Engineer: The target is a Panacea domain-containing protein from Bacillaceae.

Target sequence: MVKDILDISAALKKMYHSIYETTADFTEMKLHKMLYFAQKTHYMHFGEWLFNEDFEGWIHGPVNRKVRDAFVILPYNAITELTEKEEFTLREVTFEYGKYTAWELREMSHEEDAYKKSRVGLREDENGSEVINKQSIISDIRDNDYEDWNCEVH

Starting minibinder sequence: MENKEEKREKLRKELEELWREIFKIHREIKELLIRLRKKKRKEIDNGNNEEIKKEIKEIEEKAEKKFKEWYKIVRERIEVVEELEKE

Here is the predicted structure of the unmutated complex.
Amino acid sequence: MVKDILDISAALKKMYHSIYETTADFTEMKLHKMLYFAQKTHYMHFGEWLFNEDFEGWIHGPVNRKVRDAFVILPYNAITELTEKEEFTLREVTFEYGKYTAWELREMSHEEDAYKKSRVGLREDENGSEVINKQSIISDIRDNDYEDWNCEVH
Amino acid sequence: MENKEEKREKLRKELEELWREIFKIHREIKELLIRLRKKKRKEIDNGNNEEIKKEIKEIEEKAEKKFKEWYKIVRERIEVVEELEKE
Repeated sequence: MVKDILDISAALKKMYHSIYETTADFTEMKLHKMLYFAQKTHYMHFGEWLFNEDFEGWIHGPVNRKVRDAFVILPYNAITELTEKEEFTLREVTFEYGKYTAWELREMSHEEDAYKKSRVGLREDENGSEVINKQSIISDIRDNDYEDWNCEVH
Repeated sequence: MENKEEKREKLRKELEELWREIFKIHREIKELLIRLRKKKRKEIDNGNNEEIKKEIKEIEEKAEKKFKEWYKIVRERIEVVEELEKE
């Protein structure tokens, strides 16, 4: 059964706290970008979506409205039973993406073709809320043979 | 007093050891998943091939074993964190 994005968000915040021993820099912007890359990473590894909810292509990157509305009350110590695959994905995303600032993650998300497609026809600073297409996210998954042999880190 | 401090230091050392092992096995699993993705693409590109199917199954079995090992250690680390937080 696919988990709700808020359950994943709480689990991610808990894992972030466990690894970095703080959530002081776990901002709403950072959470949204880490969730986006968690969704992409999970599909890349397992051919499954981590959650069913979609992201919208806002000015500052991918956003989910349910997460936005709940962020202020998101616990860092919730008990969520993760599957092995979910645990693997969230731990990887926390290591690989949690080390970046919210601004760096924003810039990384802006380079995703899926995000750019959701912004077609908009000025750079123009508000928009088009859904980021799941098929476009899949198309952004790169399979680099050289990277497979030389790098263990994304 | 010293016993309490010795217990906390022992737990902290255990956390570091478990972390390193989790990270090491995580990388091994990623390597297997990368190999699996590449083999599955070759299977699609080259049509149905019995040798490629066998290789895919072998990688899947290795990954499953590694996932179980990895998850056991992850749960052990969670328990150590919980013990340290009670102190």

Analyst: All structures and effects on binding discussed here are computed, not measured.

Engineer: What does the binder swap W70E do?

Analyst: It is predicted to strengthen binding. The tryptophan, on the binder's second helix, lies against target E87, F88 and R91. Glutamate keeps only the R91 contact but adds a salt bridge to it, which suggests that charge pairing is worth more here than aromatic bulk. The binder also shifts, so other changes may contribute: its R37 and K38 reach target D145 and W149, while its H26 loses a hydrogen bond to target E92. This candidate becomes the current lead.

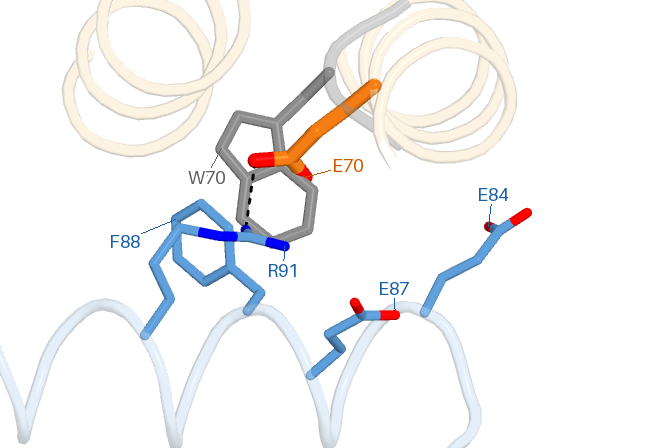
W70E beside target E84, E87, F88 and R91, with the old side chain in gray, the new one in orange and target residues in blue. The close-ups each come from a single predicted structure, whose polar contacts are dashed; the description keeps to bonds found in a majority of the models.

Engineer: What happens with I44E/R77K on top of that?

Analyst: The modelled interface improves greatly. On the binder's first helix, I44 has no stable partner, whereas glutamate forms a salt bridge with target R142. On the second, R77 only grazes target S18, and lysine makes no lasting contact. Binder H26 also gains a hydrogen bond to target R91. The new charge pair is a plausible explanation, but the swaps come together, so neither can take the credit alone. Both carry forward.

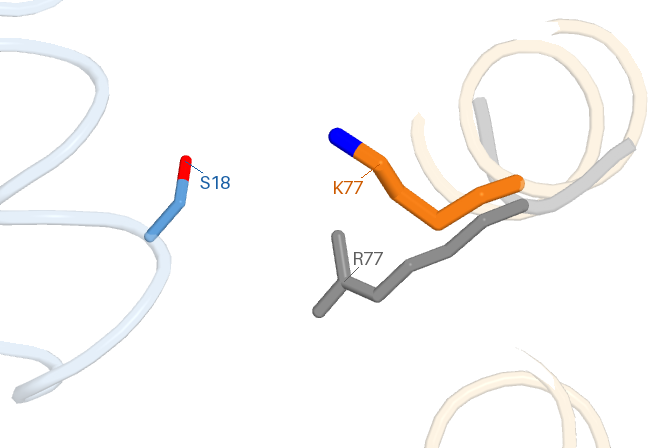
R77K, shown with target S18.

Engineer: How does K30R/L33G compare with the current lead?

Analyst: It is expected to reduce affinity sharply, and is dropped. In the current lead, K30 on the first helix pairs with target E92 and E96, while binder L33 nestles against target H45, F46 and F88. The candidate cannot be placed reliably on the target, so its contacts are unknown. Arginine keeps the positive charge, but glycine removes a hydrophobic side chain and tends to destabilize helices. That makes L33G the likelier cause, though this pair cannot establish it.

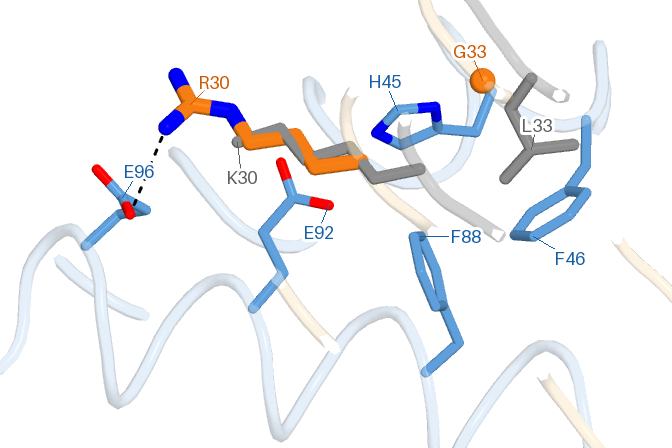
K30R/L33G with target H45, F46, F88, E92 and E96.

Engineer: And R37K/K38Q, further along the first helix?

Analyst: The modelled interface deteriorates severely. Binder R37 rests against target M44, D145 and W149 and forms a salt bridge with D145. Lysine keeps the bridge but loses M44 and W149, and glutamine at binder position 38 gives up that position's contact with W149. The binder shifts as well. Charge alone may be insufficient here, with arginine's broad, flat end offering packing that lysine cannot, although the two effects are not separated. Neither swap is kept.

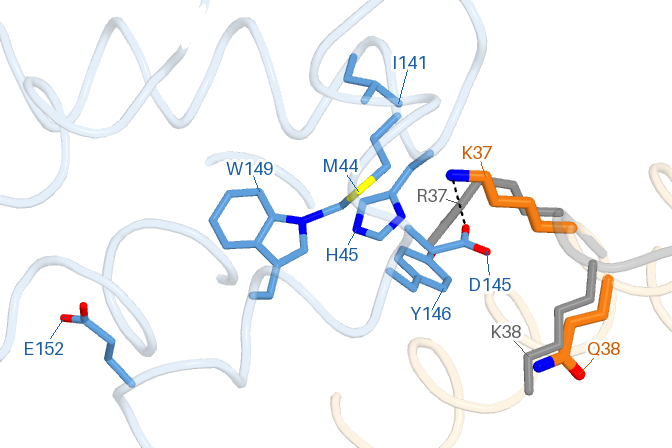
R37K/K38Q among target residues including M44, D145, W149 and E152.

Engineer: What about F67L, on the second helix?

Analyst: That swap is expected to enhance affinity. Phenylalanine touches target F46, E84 and F88, whereas leucine keeps the aromatic partners and leaves E84. The smaller side chain may fit this hydrophobic patch more comfortably. Nearby, binder Y71 gains a hydrogen bond to the backbone of target L82 and a contact with target E87, though some packing by binder W19, I22 and F23 is lost. F67L joins the current lead.

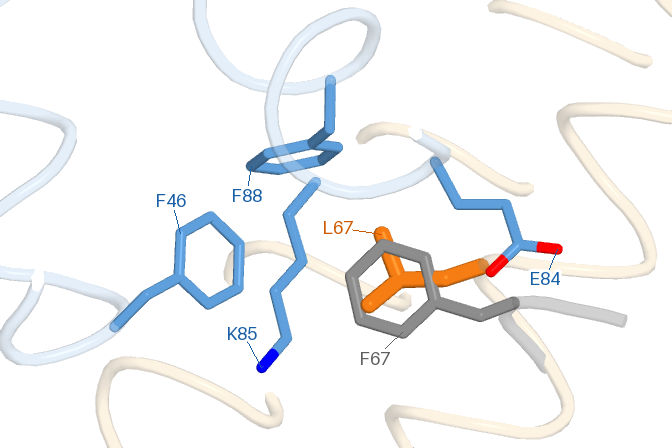
F67L with target F46, E84, K85 and F88.

Engineer: How does E44D/Y71L fare?

Analyst: It is predicted to weaken binding. Aspartate at binder position 44 has glutamate's charge but is a carbon shorter, and the salt bridge to target R142 disappears, probably for lack of reach. Leucine at binder position 71 still meets target E84 and E87, but cannot make tyrosine's hydrogen bond to the target L82 backbone. Either loss could matter, and the current lead stays.

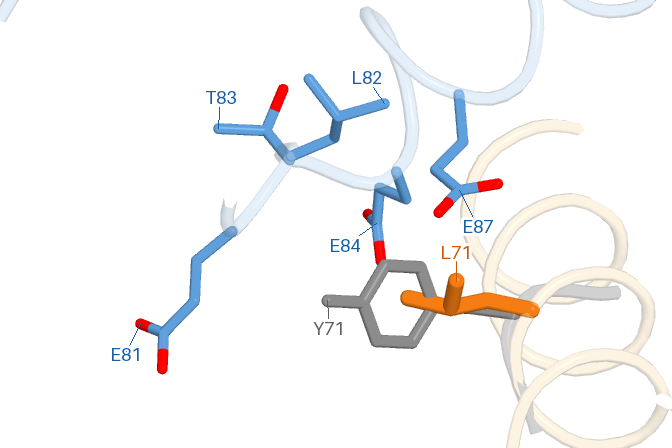
Y71L with target E81, L82, T83, E84 and E87.

Engineer: What does I22F do on the first helix?

Analyst: The modelled interface deteriorates, so the swap is left out. Isoleucine only brushes target R91, while phenylalanine presses against both R91 and target F95. Other packing appears too, but binder H26 loses its contact with R91 and its hydrogen bond to target E92, and binder W19 leaves target I19. The larger ring may be making its contacts at its neighbours' expense.

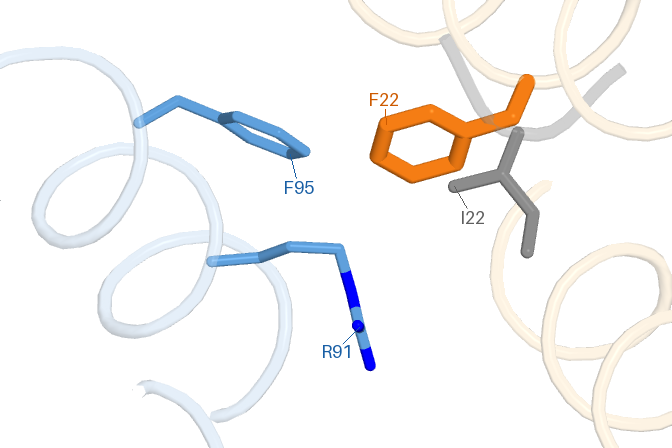
I22F beside target R91 and F95.

Engineer: And K68H, on the second helix?

Analyst: Predicted binding is about the same. Lysine lies against target E84, and histidine keeps that contact while adding a hydrogen bond. Elsewhere, binder K30 gains a salt bridge to target E96, but binder Y71 loses its bond to the target L82 backbone. These changes may offset each other. The swap is not adopted.

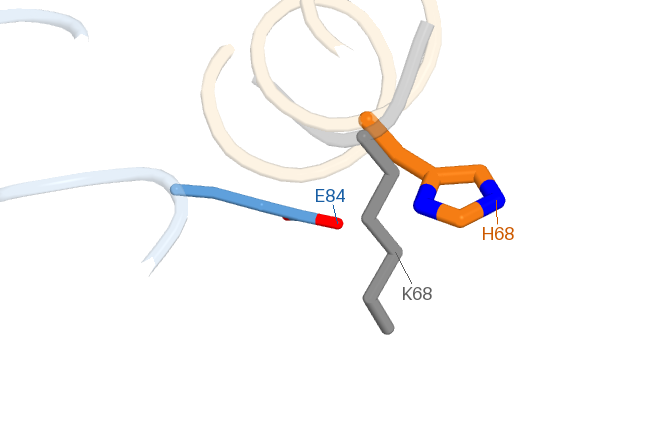
K68H beside target E84.

Engineer: What comes of I25V?

Analyst: The modelled interface is no better or worse. Neither isoleucine nor the smaller valine engages the target consistently from this first-helix position. The bridge between binder K30 and target E96 appears again, without an evident benefit, and the current lead keeps I25.

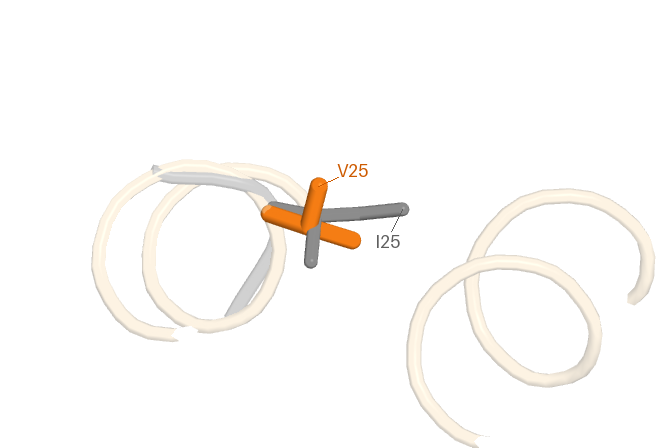
I25V, with no target residue near enough to draw.

Engineer: How about K4R?

Analyst: Expected affinity holds level, so the current lead stands. This position is near the start of the binder's first helix, where both positively charged side chains stay clear of the target. Binder K30 again pairs with target E96, to no apparent advantage.

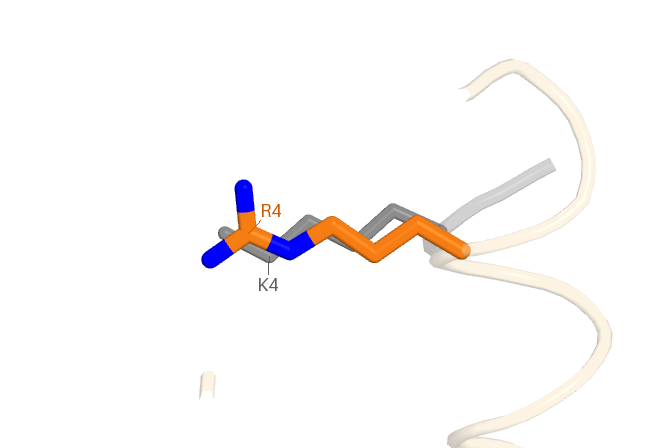
K4R, with no target residue within drawing range.

Engineer: What is the result for D45E/K86A?

Analyst: There is essentially no change in predicted binding. Binder position 45, on the first helix, and position 86, at the end of the second, lack stable target contacts before and after. That probably explains why lengthening one side chain and removing the other's charge matter so little. Neither carries forward.

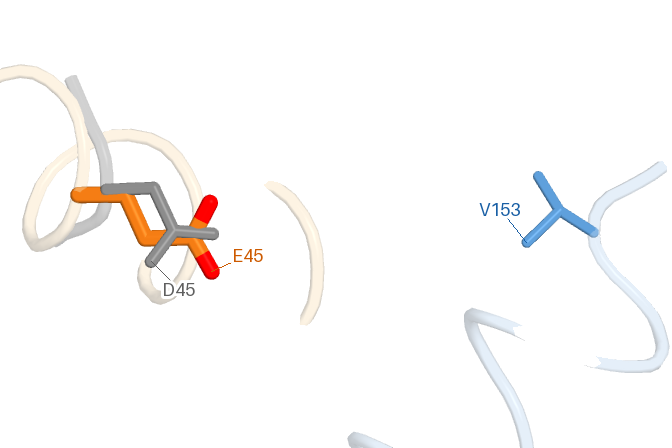
D45E, shown with target V153.

Engineer: What happens with K68E?

Analyst: The modelled interface comes out about even. Glutamate touches target E84 as lysine does, but now places like charges close together, while binder K30 gains its bridge to target E96. Repulsion would ordinarily be a concern, and the contacts do not clearly explain the lack of a penalty. Lysine, histidine and glutamate all appear tolerated here, and the current lead retains lysine.

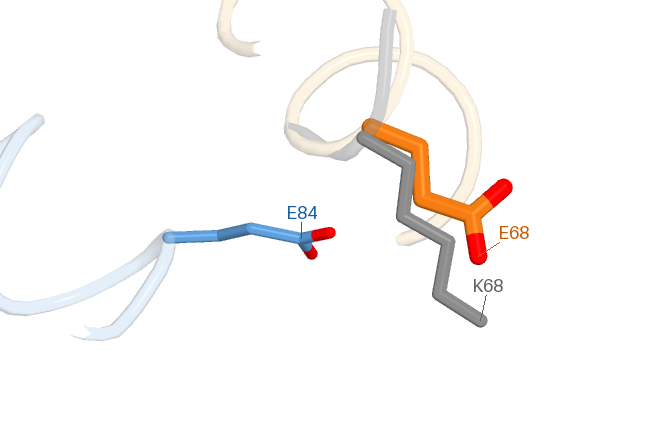
K68E beside target E84.

Engineer: And L36A?

Analyst: It leaves expected affinity much as it is, and is not taken up. Although this first-helix position adjoins binder R37, neither leucine nor alanine holds a contact with the target. Its bulk seems unnecessary for the interface.

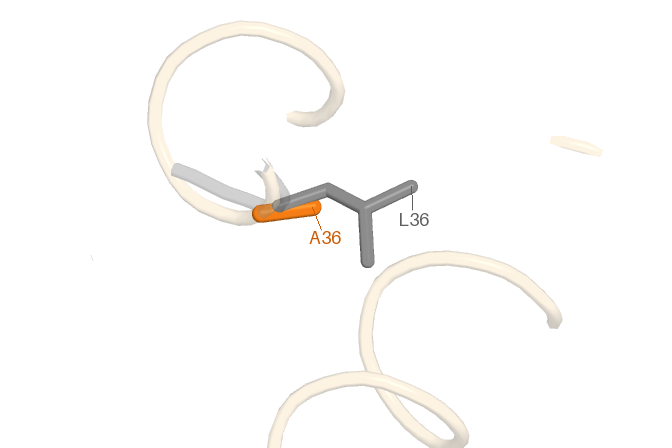
L36A, with no target residue close enough to show.

Engineer: What does L33D do?

Analyst: It is predicted to weaken binding greatly. Binder L33 sits against target H45, F46 and F88. Aspartate stays with H45 and hydrogen bonds to it, but loses both phenylalanines. Binder R41 also loses its contact with target R142 and its salt bridge to target D145. A short, charged side chain probably cannot replace hydrophobic packing on this aromatic patch, which fits the earlier result involving glycine. Leucine stays.

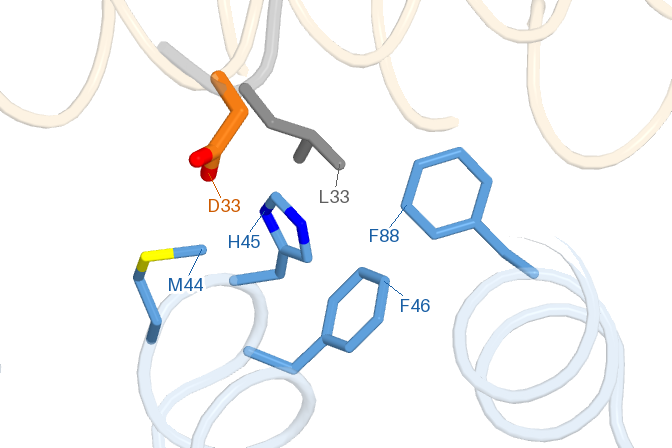
L33D with target M44, H45, F46 and F88.

Engineer: How does Y71S/V74G, on the second helix, compare?

Analyst: Predicted binding is roughly unchanged. Serine loses tyrosine's bond to the target L82 backbone, but still touches target E84 and hydrogen bonds to target E87. Binder R75 takes over bonding to that backbone, which may compensate. Valine only skims target E87 and R91, and glycine still skims R91, so there may be little to lose there. The current lead is retained.

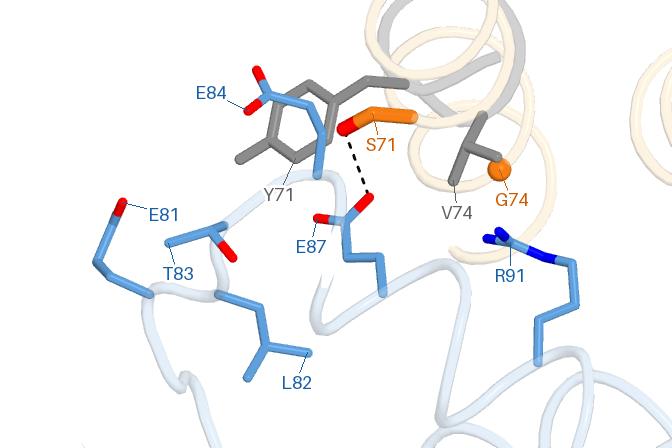
Y71S/V74G with target residues including L82, E84, E87 and R91.

Engineer: What about I34K/K68H?

Analyst: The modelled interface neither improves nor deteriorates appreciably. Binder I34, on the first helix, has a glancing contact with target W149 that lysine lacks. Histidine again adds a hydrogen bond to target E84, while binder Y71 loses its bond to target L82. The pair is set aside.

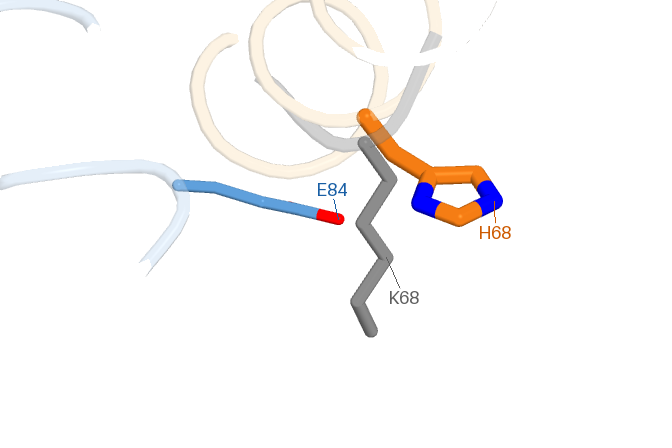
The K68H swap of I34K/K68H, beside target E84.

Engineer: And I52L/K68H?

Analyst: Expected affinity stays about where it is, so neither swap is kept. At position 52 on the binder's second helix, isoleucine and leucine both lack a lasting target contact. Histidine brings the same exchange as before, with a hydrogen bond gained to target E84 and the one from binder Y71 to target L82 lost.

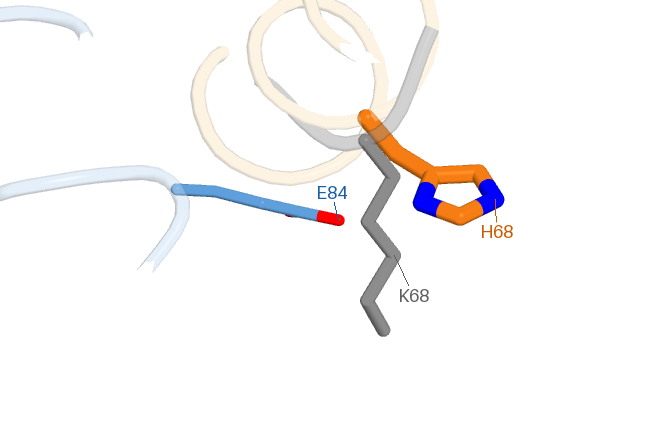
The K68H swap of I52L/K68H, beside target E84.

Engineer: Which design is best overall?

Analyst: The one carrying I44E/F67L/W70E/R77K. It is predicted to bind far more strongly than the starting design, and its interface is modelled with confidence.

Final sequence: MENKEEKREKLRKELEELWREIFKIHREIKELLIRLRKKKRKEEDNGNNEEIKKEIKEIEEKAEKKLKEEYKIVREKIEVVEELEKE

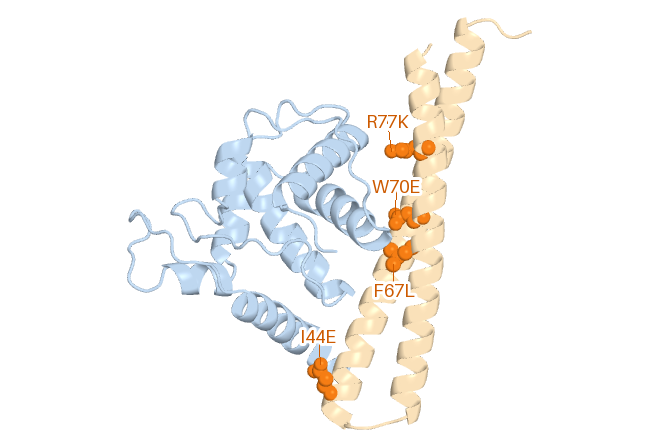
The whole final complex, with the target in pale blue, the binder in pale orange and the side chains changed by I44E/F67L/W70E/R77K as orange spheres.

Engineer: What does this target want from a binder?

Analyst: The predictions favor a hydrophobic centre flanked by matched charges. Binder L33 and L67 cover target F46 and F88, supported by binder H26 and I29, and leucine does better than phenylalanine at 67. Around them, binder E70 pairs with target R91, binder E44 with target R142, and binder K30 with target E92. Binder R37 and K38 supply long, positive side chains that lie against target W149 and pair with target D145 and E152. The evidence for binder positions 30, 37, 38 and 44 comes from paired swaps, so their individual importance is less certain.

The predictions disfavor aspartate at binder position 33, phenylalanine at 22, and the combinations K30R/L33G, R37K/K38Q and E44D/Y71L. They tolerate the swaps tried at binder positions 4, 25, 34, 36, 45, 52, 68 and 86, as well as Y71S/V74G, without rewarding them. Overall, they favor keeping the aromatic patch covered, giving charged side chains enough reach to meet their partners, and avoiding bulk that disturbs neighbouring contacts.